Client: The target is a putative acetyltransferase from Chitinophaga, possibly just one domain. Its site mixes an exposed strand, greasy side chains and charges of both signs. How does a minibinder satisfy all three?

Target sequence: MDKSFIIRTATNRDRDKIIDLVKRTLPEFNYVYAPDTYESDLANIEANYTRKGGTFEVIETFDSDIIGTVALQKADNNTCWLKKMYIDSNYRGLKLGDLLLKKALQKAVKLHFKEVCLQTARSMSAAINLFKKYGFVIKEEGDDITMSKKLL

Starting binder: MKEETLKELEEIFLKLKKGDKKALEIFKKALSDDEEIKKILEKDDPSEAQIVKVLVRYLKKQFGFTDEKIQKLLVKVFGDVEEIVDFKKLQ

Here is the predicted structure of the unmutated complex.
Amino acid sequence: MDKSFIIRTATNRDRDKIIDLVKRTLPEFNYVYAPDTYESDLANIEANYTRKGGTFEVIETFDSDIIGTVALQKADNNTCWLKKMYIDSNYRGLKLGDLLLKKALQKAVKLHFKEVCLQTARSMSAAINLFKKYGFVIKEEGDDITMSKKLL
Amino acid sequence: MKEETLKELEEIFLKLKKGDKKALEIFKKALSDDEEIKKILEKDDPSEAQIVKVLVRYLKKQFGFTDEKIQKLLVKVFGDVEEIVDFKKLQ
């Protein structure tokens, strides 16, 4: 366990490291970091996720680096949205996406959701394949793809 | 492991997480030959992963626990920790 990591719930103390991960990750997908619009929820992770009945999970290494994120945003008593799934490019090929998605689904069950929804760009073929692997099905196709999974 | 010993470990681990001075001295003494741990315990506000690292090395040194036993104990003690994963097991 000398080179290990934990998966844990984020707090606002993690904000700057999470923003750094997002800034490192978005350019790969030709997105620009937009703190006033798309990423404004990162200004207060606890208020926008945890205190509203969702969660924000991180991968933290034993060197205190944050290398992965995933969040659940409550839509209603039965439904949440999976958002903010980011993985440090230096740690790809280790199946961290599989691990994060599995933990998000387990957390959704613990939070008593019956369905998890997500939206992703049509061009995100690897992410779409990962979601299908874990039982997500396509519900709507437009400029973005909406997928969902019913929880047992 | 006896349930009473498990409860005692859980209590001292939570005290370490809170920065309790008696707990800090216990771990500093038990791991006094570990320079990485010494640096962590001297921090004012170590990260949760750094505290987990301290506890992993303590359990191995003091009890010779397997990684599986350490995993089960620490996930139970830290309600917000979902899993502890060794990078070697992912590769």

Consultant: The binder pairs its own strand with the target's Phe5 and Ile7, and lays its fourth helix over the target's Ile6 and Phe62. Every structure and binding effect here is computed, not measured.

Client: The first round is p.Glu82His. The binder's Glu82 pairs with the target's Ile7 and forms salt bridges to Lys107 and Lys110, though it lies near Glu57. How does the variant compare?

Consultant: It is predicted to fall short of the start, and has no reliable placement. Mostly neutral histidine probably cannot replace an acid beside two lysines.

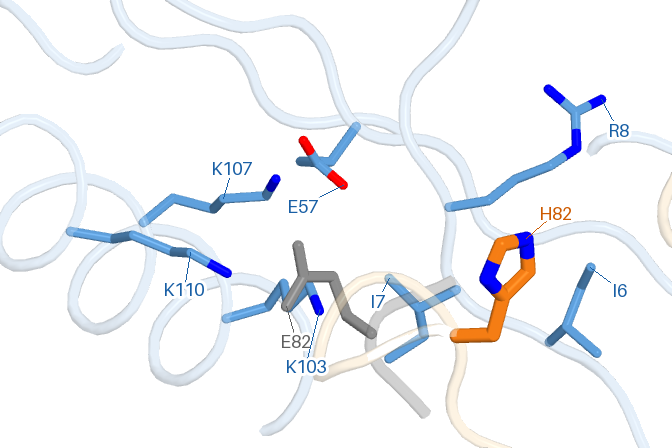
The p.Glu82His swap near Ile7, Lys107 and Lys110, with the old side chain gray, the new one orange and target residues blue. Dashes in these pictures mark polar contacts in a single prediction; the text follows the consensus of the predictions, so the two can differ.

Client: Leu24, in the binder's second helix, has no lasting target contact. After p.Leu24Glu, how well does it bind?

Consultant: Much better, the prediction says, so we carry this swap forward. Glu24 makes no lasting contact either, and the binder's Glu36 now approaches the target's like-charged Asp2. Neither observation explains the gain.

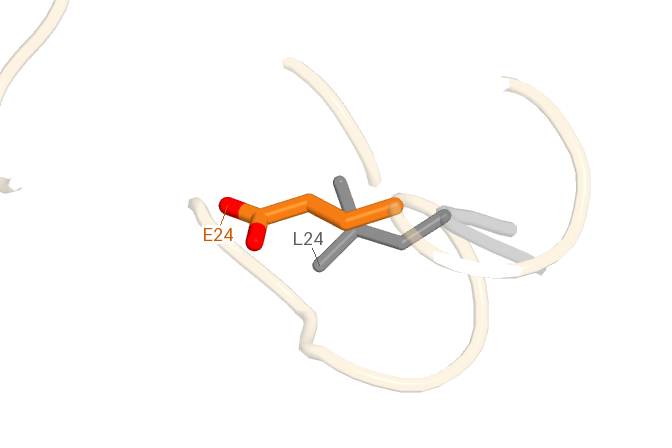
The p.Leu24Glu swap, with no target residue close enough to show.

Client: The binder's Glu83 pairs with the target's Ile7 and forms a salt bridge to Lys103. Does p.Glu83Leu weaken or strengthen the grip?

Consultant: It weakens the modelled grip. Leu83 meets the target's Phe62 instead, while the binder's Asp80 leaves Thr9 for Lys103 and Lys107. The strand seems to slip without this acid.

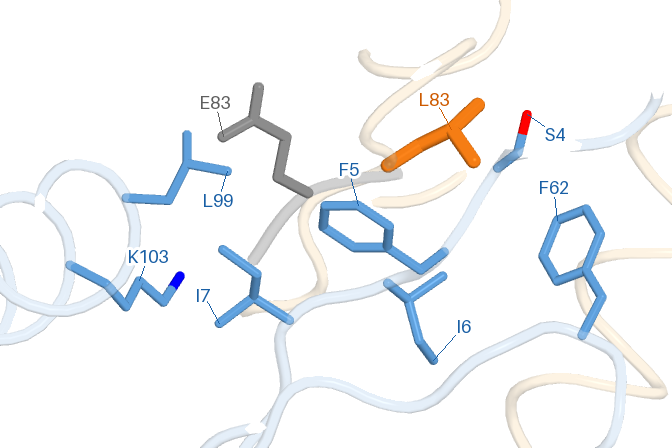
The p.Glu83Leu swap near Ile7, Phe62 and Lys103.

Client: The binder's Phe87 nestles among the target's Lys3, Ser4, Phe5, Thr61, Ile67, Tyr91 and Leu94. How does p.Phe87Leu compare with the best design so far?

Consultant: It falls far short in predicted affinity, and its position becomes uncertain. Leucine is probably too small to fill a pocket suited to an aromatic ring.

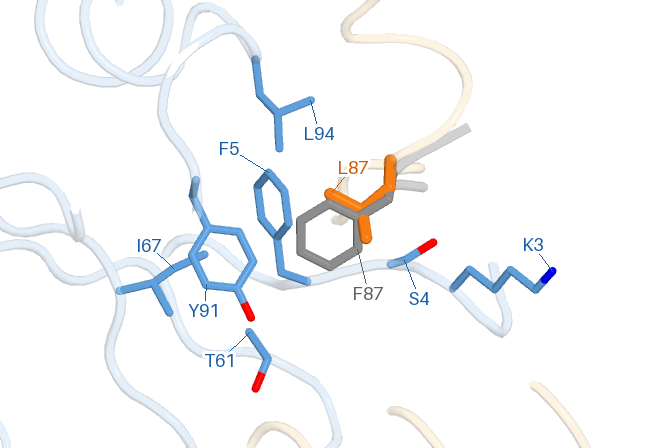
The p.Phe87Leu swap among Phe5, Ile67, Tyr91 and Leu94.

Client: Gln50, in the binder's fourth helix, only grazes the target's Phe62 and Ser64. How is binding after p.Gln50Arg?

Consultant: It is expected to be much poorer, with no dependable bound arrangement. Arginine may be too bulky here, though such faint contacts explain little.

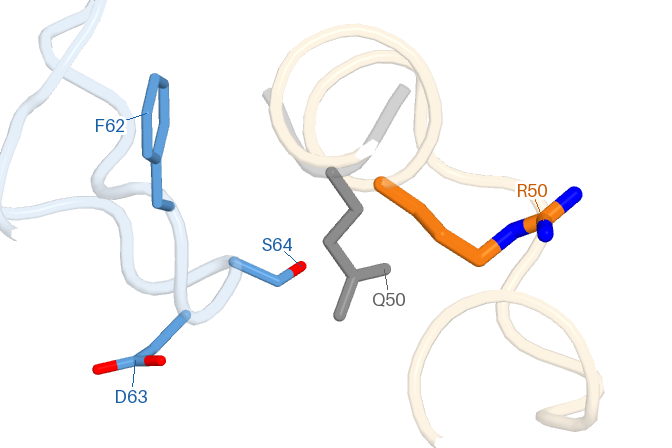
The p.Gln50Arg variant overlaid on the earlier pose, near Phe62, Asp63 and Ser64.

Client: The binder's Glu48 lies against the target's Ile6 and Arg8, with a salt bridge to the latter. Does p.Glu48Pro loosen or tighten the hold?

Consultant: It tightens the predicted hold, and we keep it. Pro48 rests on Arg8 without the salt bridge, and the binder's Glu36 is no longer near Asp2. Proline often suits the start of a helix and may steady this one.

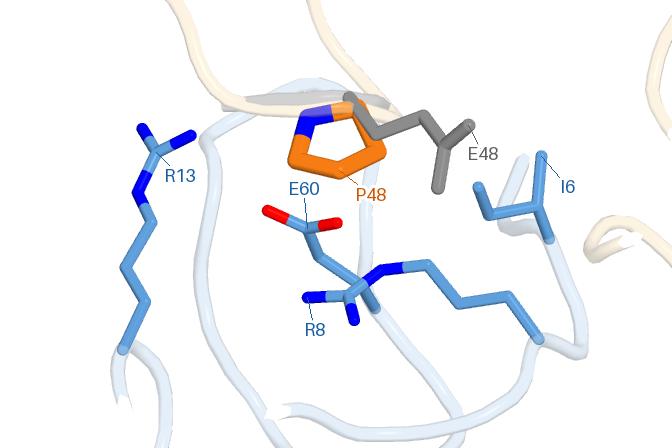
The p.Glu48Pro swap beside Ile6 and Arg8.

Client: Ile84, on the binder's strand, touches the target's Met1 and Ile6. How does p.Ile84Val measure up?

Consultant: It trails the best design so far in predicted affinity. Valine reaches the same partners but, being one carbon smaller, probably fills the space less snugly.

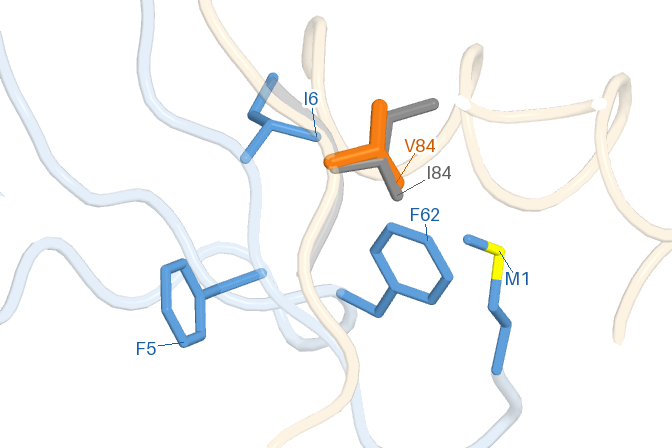
The p.Ile84Val swap near Met1 and Ile6.

Client: Just before that strand, Val81 sits on the target's Ile6. How well does the binder do after p.Val81Ala?

Consultant: Far less well in the model. Ala81 only brushes Ile7, Arg8 and Lys103, and the binder's Asp80 and Glu82 lose their backbone bonds to the target. Valine's bulk apparently anchors this end of the pairing.

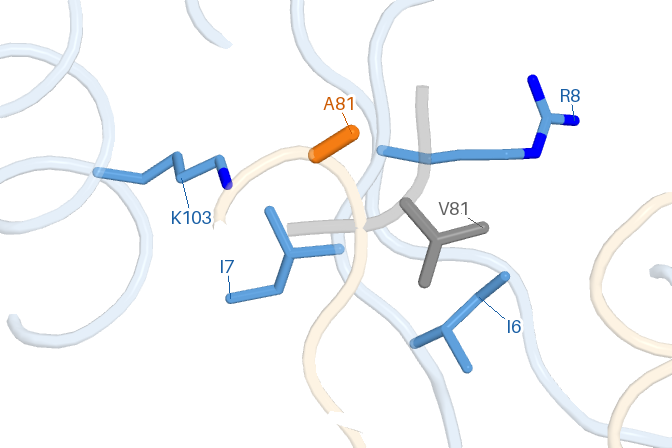
The p.Val81Ala swap near Ile6, Ile7 and Arg8.

Client: Back to the binder's Glu83, partner of the target's Ile7 and Lys103. Does p.Glu83Lys weaken or strengthen binding?

Consultant: It greatly weakens predicted binding, and no convincing pose emerges. Leucine removed the attraction to Lys103, and lysine probably adds repulsion.

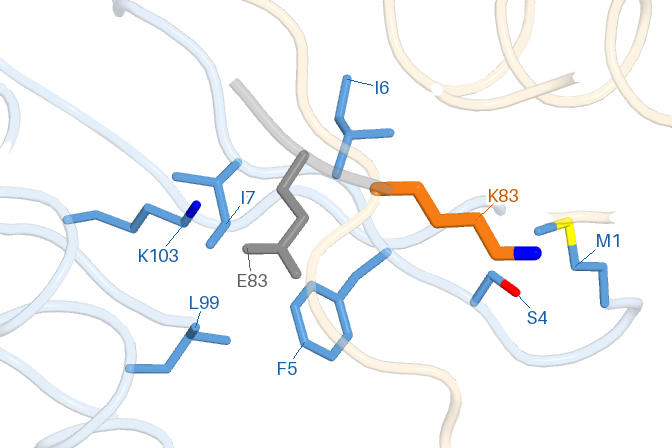
The p.Glu83Lys variant overlaid on the earlier pose, near Ile7 and Lys103.

Client: Lys53, in the binder's fourth helix, leans on the target's Phe62. Where does p.Lys53Leu stand?

Consultant: Far below the best design so far, by prediction. Leu53 still meets Phe62, but the binder's Val81 loses Ile6, and Phe87 loses Thr61 and Ile67. Branched leucine may seat the binder differently from slender lysine.

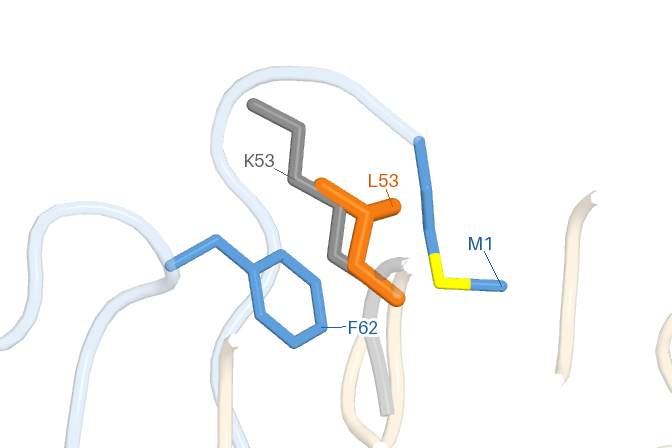
The p.Lys53Leu swap near Met1 and Phe62.

Client: Leu55, in the same helix, has no regular target partner. What is binding like after p.Leu55Ala?

Consultant: It is computed to be better, so this swap joins the other two. Ala55 has no partner either, and the binder's Glu82 loses its bridge to Lys110. The contacts offer no explanation, although alanine does favor helices.

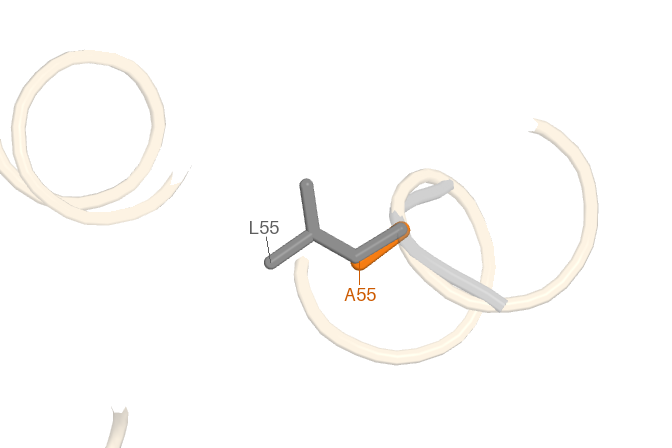
The p.Leu55Ala swap, with no target residue in range.

Client: Ile51, also in that helix, makes no consistent target contact. Does p.Ile51Lys weaken or strengthen the grip?

Consultant: Neither, the predicted grip is essentially unchanged, and Ile51 stays. Lysine does not engage the target either, which may be why the charge is tolerated.

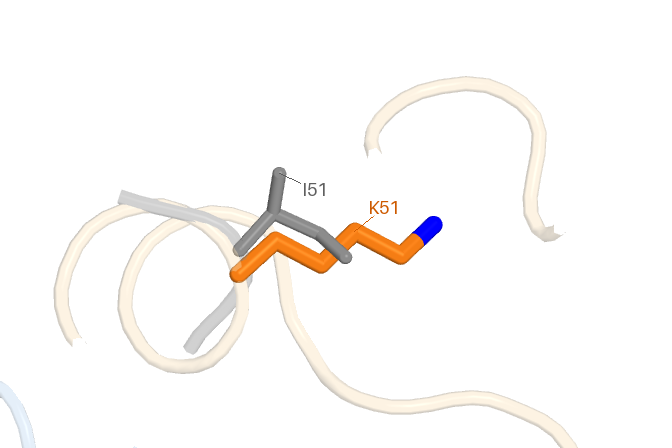
The p.Ile51Lys swap, with no target residue nearby to draw.

Client: Asp86, ending the binder's strand, skims the target's Met1, Lys3 and Ser4. How does p.Asp86Glu compare?

Consultant: Its expected affinity falls far short. Glu86 rests on Met1 and hydrogen bonds to its backbone, and the binder's Glu82 regains Lys110. These added contacts leave the loss unexplained.

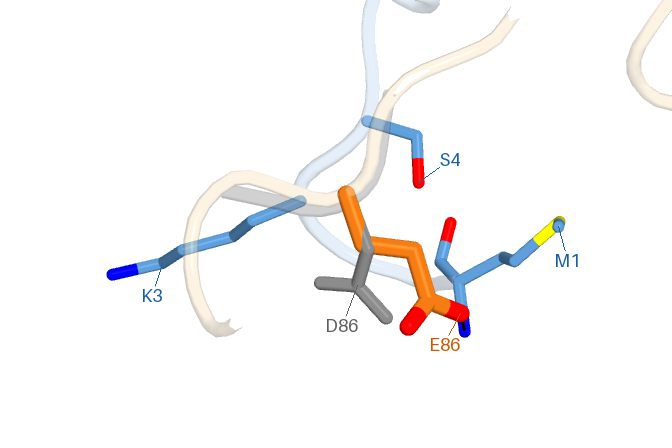
The p.Asp86Glu swap near Met1, Lys3 and Ser4.

Client: The binder's Glu82 now pairs with the target's Ile7 and bridges to Lys107, still near Glu57. How well does p.Glu82Leu bind?

Consultant: Much less well, according to the prediction. Leu82 lands on Ile6, the binder's Asp80 trades Thr9 for Lys110, and its Val56 and Asp67 leave Met1. Together with the histidine result, this suggests that the acid helps align the strand.

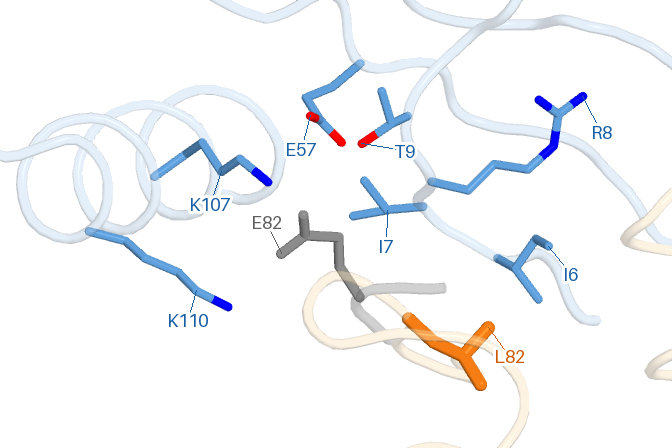
The p.Glu82Leu swap near Ile6, Ile7 and Lys107.

Client: Leu90, in the binder's tail, covers the target's Phe5 and Leu94. Does p.Leu90Tyr help or hurt the grip?

Consultant: It badly hurts the modelled grip. Tyr90 moves to Leu99, and the binder's Phe87 loses Thr61. The larger ring probably cannot fit where leucine sits.

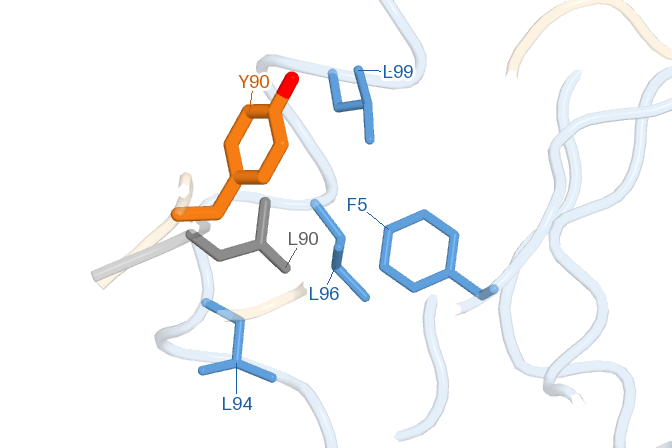
The p.Leu90Tyr swap near Phe5, Leu94 and Leu99.

Client: The binder's Gln62, in the fourth helix, has no lasting target contact. How does p.Gln62Asn fare?

Consultant: It closely matches the best design so far in predicted affinity and is not adopted. The shorter amide also lacks a partner, so little presumably changes.

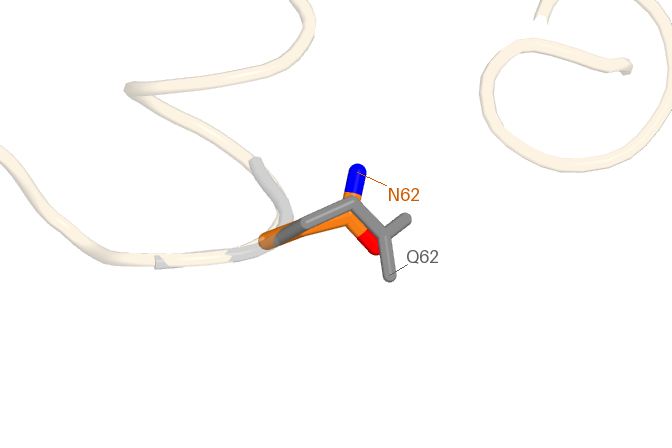
The p.Gln62Asn swap, with no target residue close enough to appear.

Client: Asp80, in a binder loop, shares a backbone hydrogen bond with the target's Thr9. How is binding after p.Asp80Trp?

Consultant: It is predicted to be poorer. Trp80 keeps that bond and lies against Arg8, while the binder's Glu82 regains Lys110. The contacts give no clear cause, though a small acid may better suit these basic surroundings.

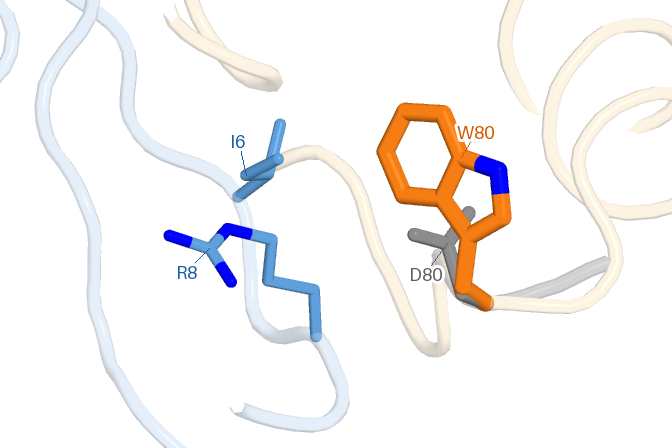
The p.Asp80Trp swap near Ile6 and Arg8.

Client: The binder's loop residue Asp45 forms a salt bridge with the target's Arg13. Does p.Asp45Tyr weaken or strengthen the hold?

Consultant: Neither, the computed hold is about the same, and Asp45 stays. Tyr45 lies against Arg13, so contact with the ring may compensate for the lost charge pair.

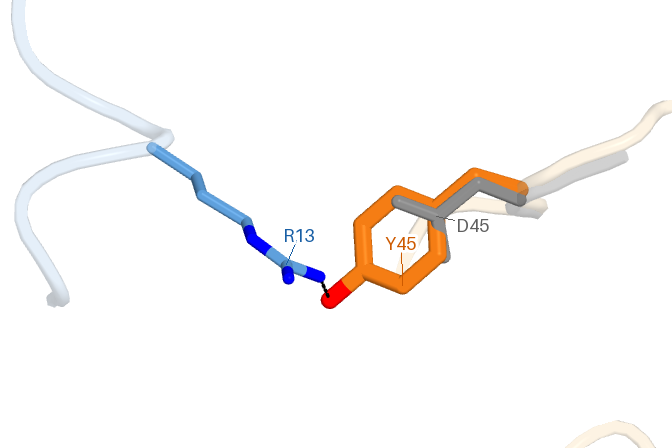
The p.Asp45Tyr swap beside Arg13.

Client: Which design comes out best overall?

Consultant: The one carrying p.Leu24Glu/p.Glu48Pro/p.Leu55Ala, predicted to bind far better than the start, with a confidently modelled interface.

Final binder: MKEETLKELEEIFLKLKKGDKKAEEIFKKALSDDEEIKKILEKDDPSPAQIVKVAVRYLKKQFGFTDEKIQKLLVKVFGDVEEIVDFKKLQ

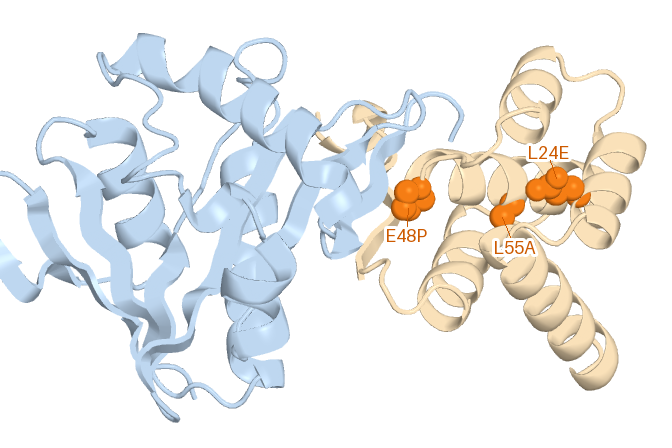
The final complex, with the target pale blue, the binder pale orange and the changed side chains as orange spheres.

Client: So what does this target want from a binder?

Consultant: The predictions favor backbone pairing along the target's Lys3, Phe5, Ile7 and Thr9, with binder glutamates at 82 and 83 facing Lys107 and Lys103. They favor closely fitted hydrophobic side chains on the binder: Phe87 in the pocket, Val81 and Ile84 on the target's Ile6, and Leu90 over Phe5 and Leu94. In the fourth helix, Pro48 and Lys53 are preferred, and away from the interface, Glu24 and Ala55. Binder positions 45, 51 and 62 tolerate the swaps tried.

The predictions argue against removing either strand glutamate, shrinking residues 81, 84 or 87, or enlarging 50, 80, 86 or 90. An extra contact alone is no reason to expect tighter binding.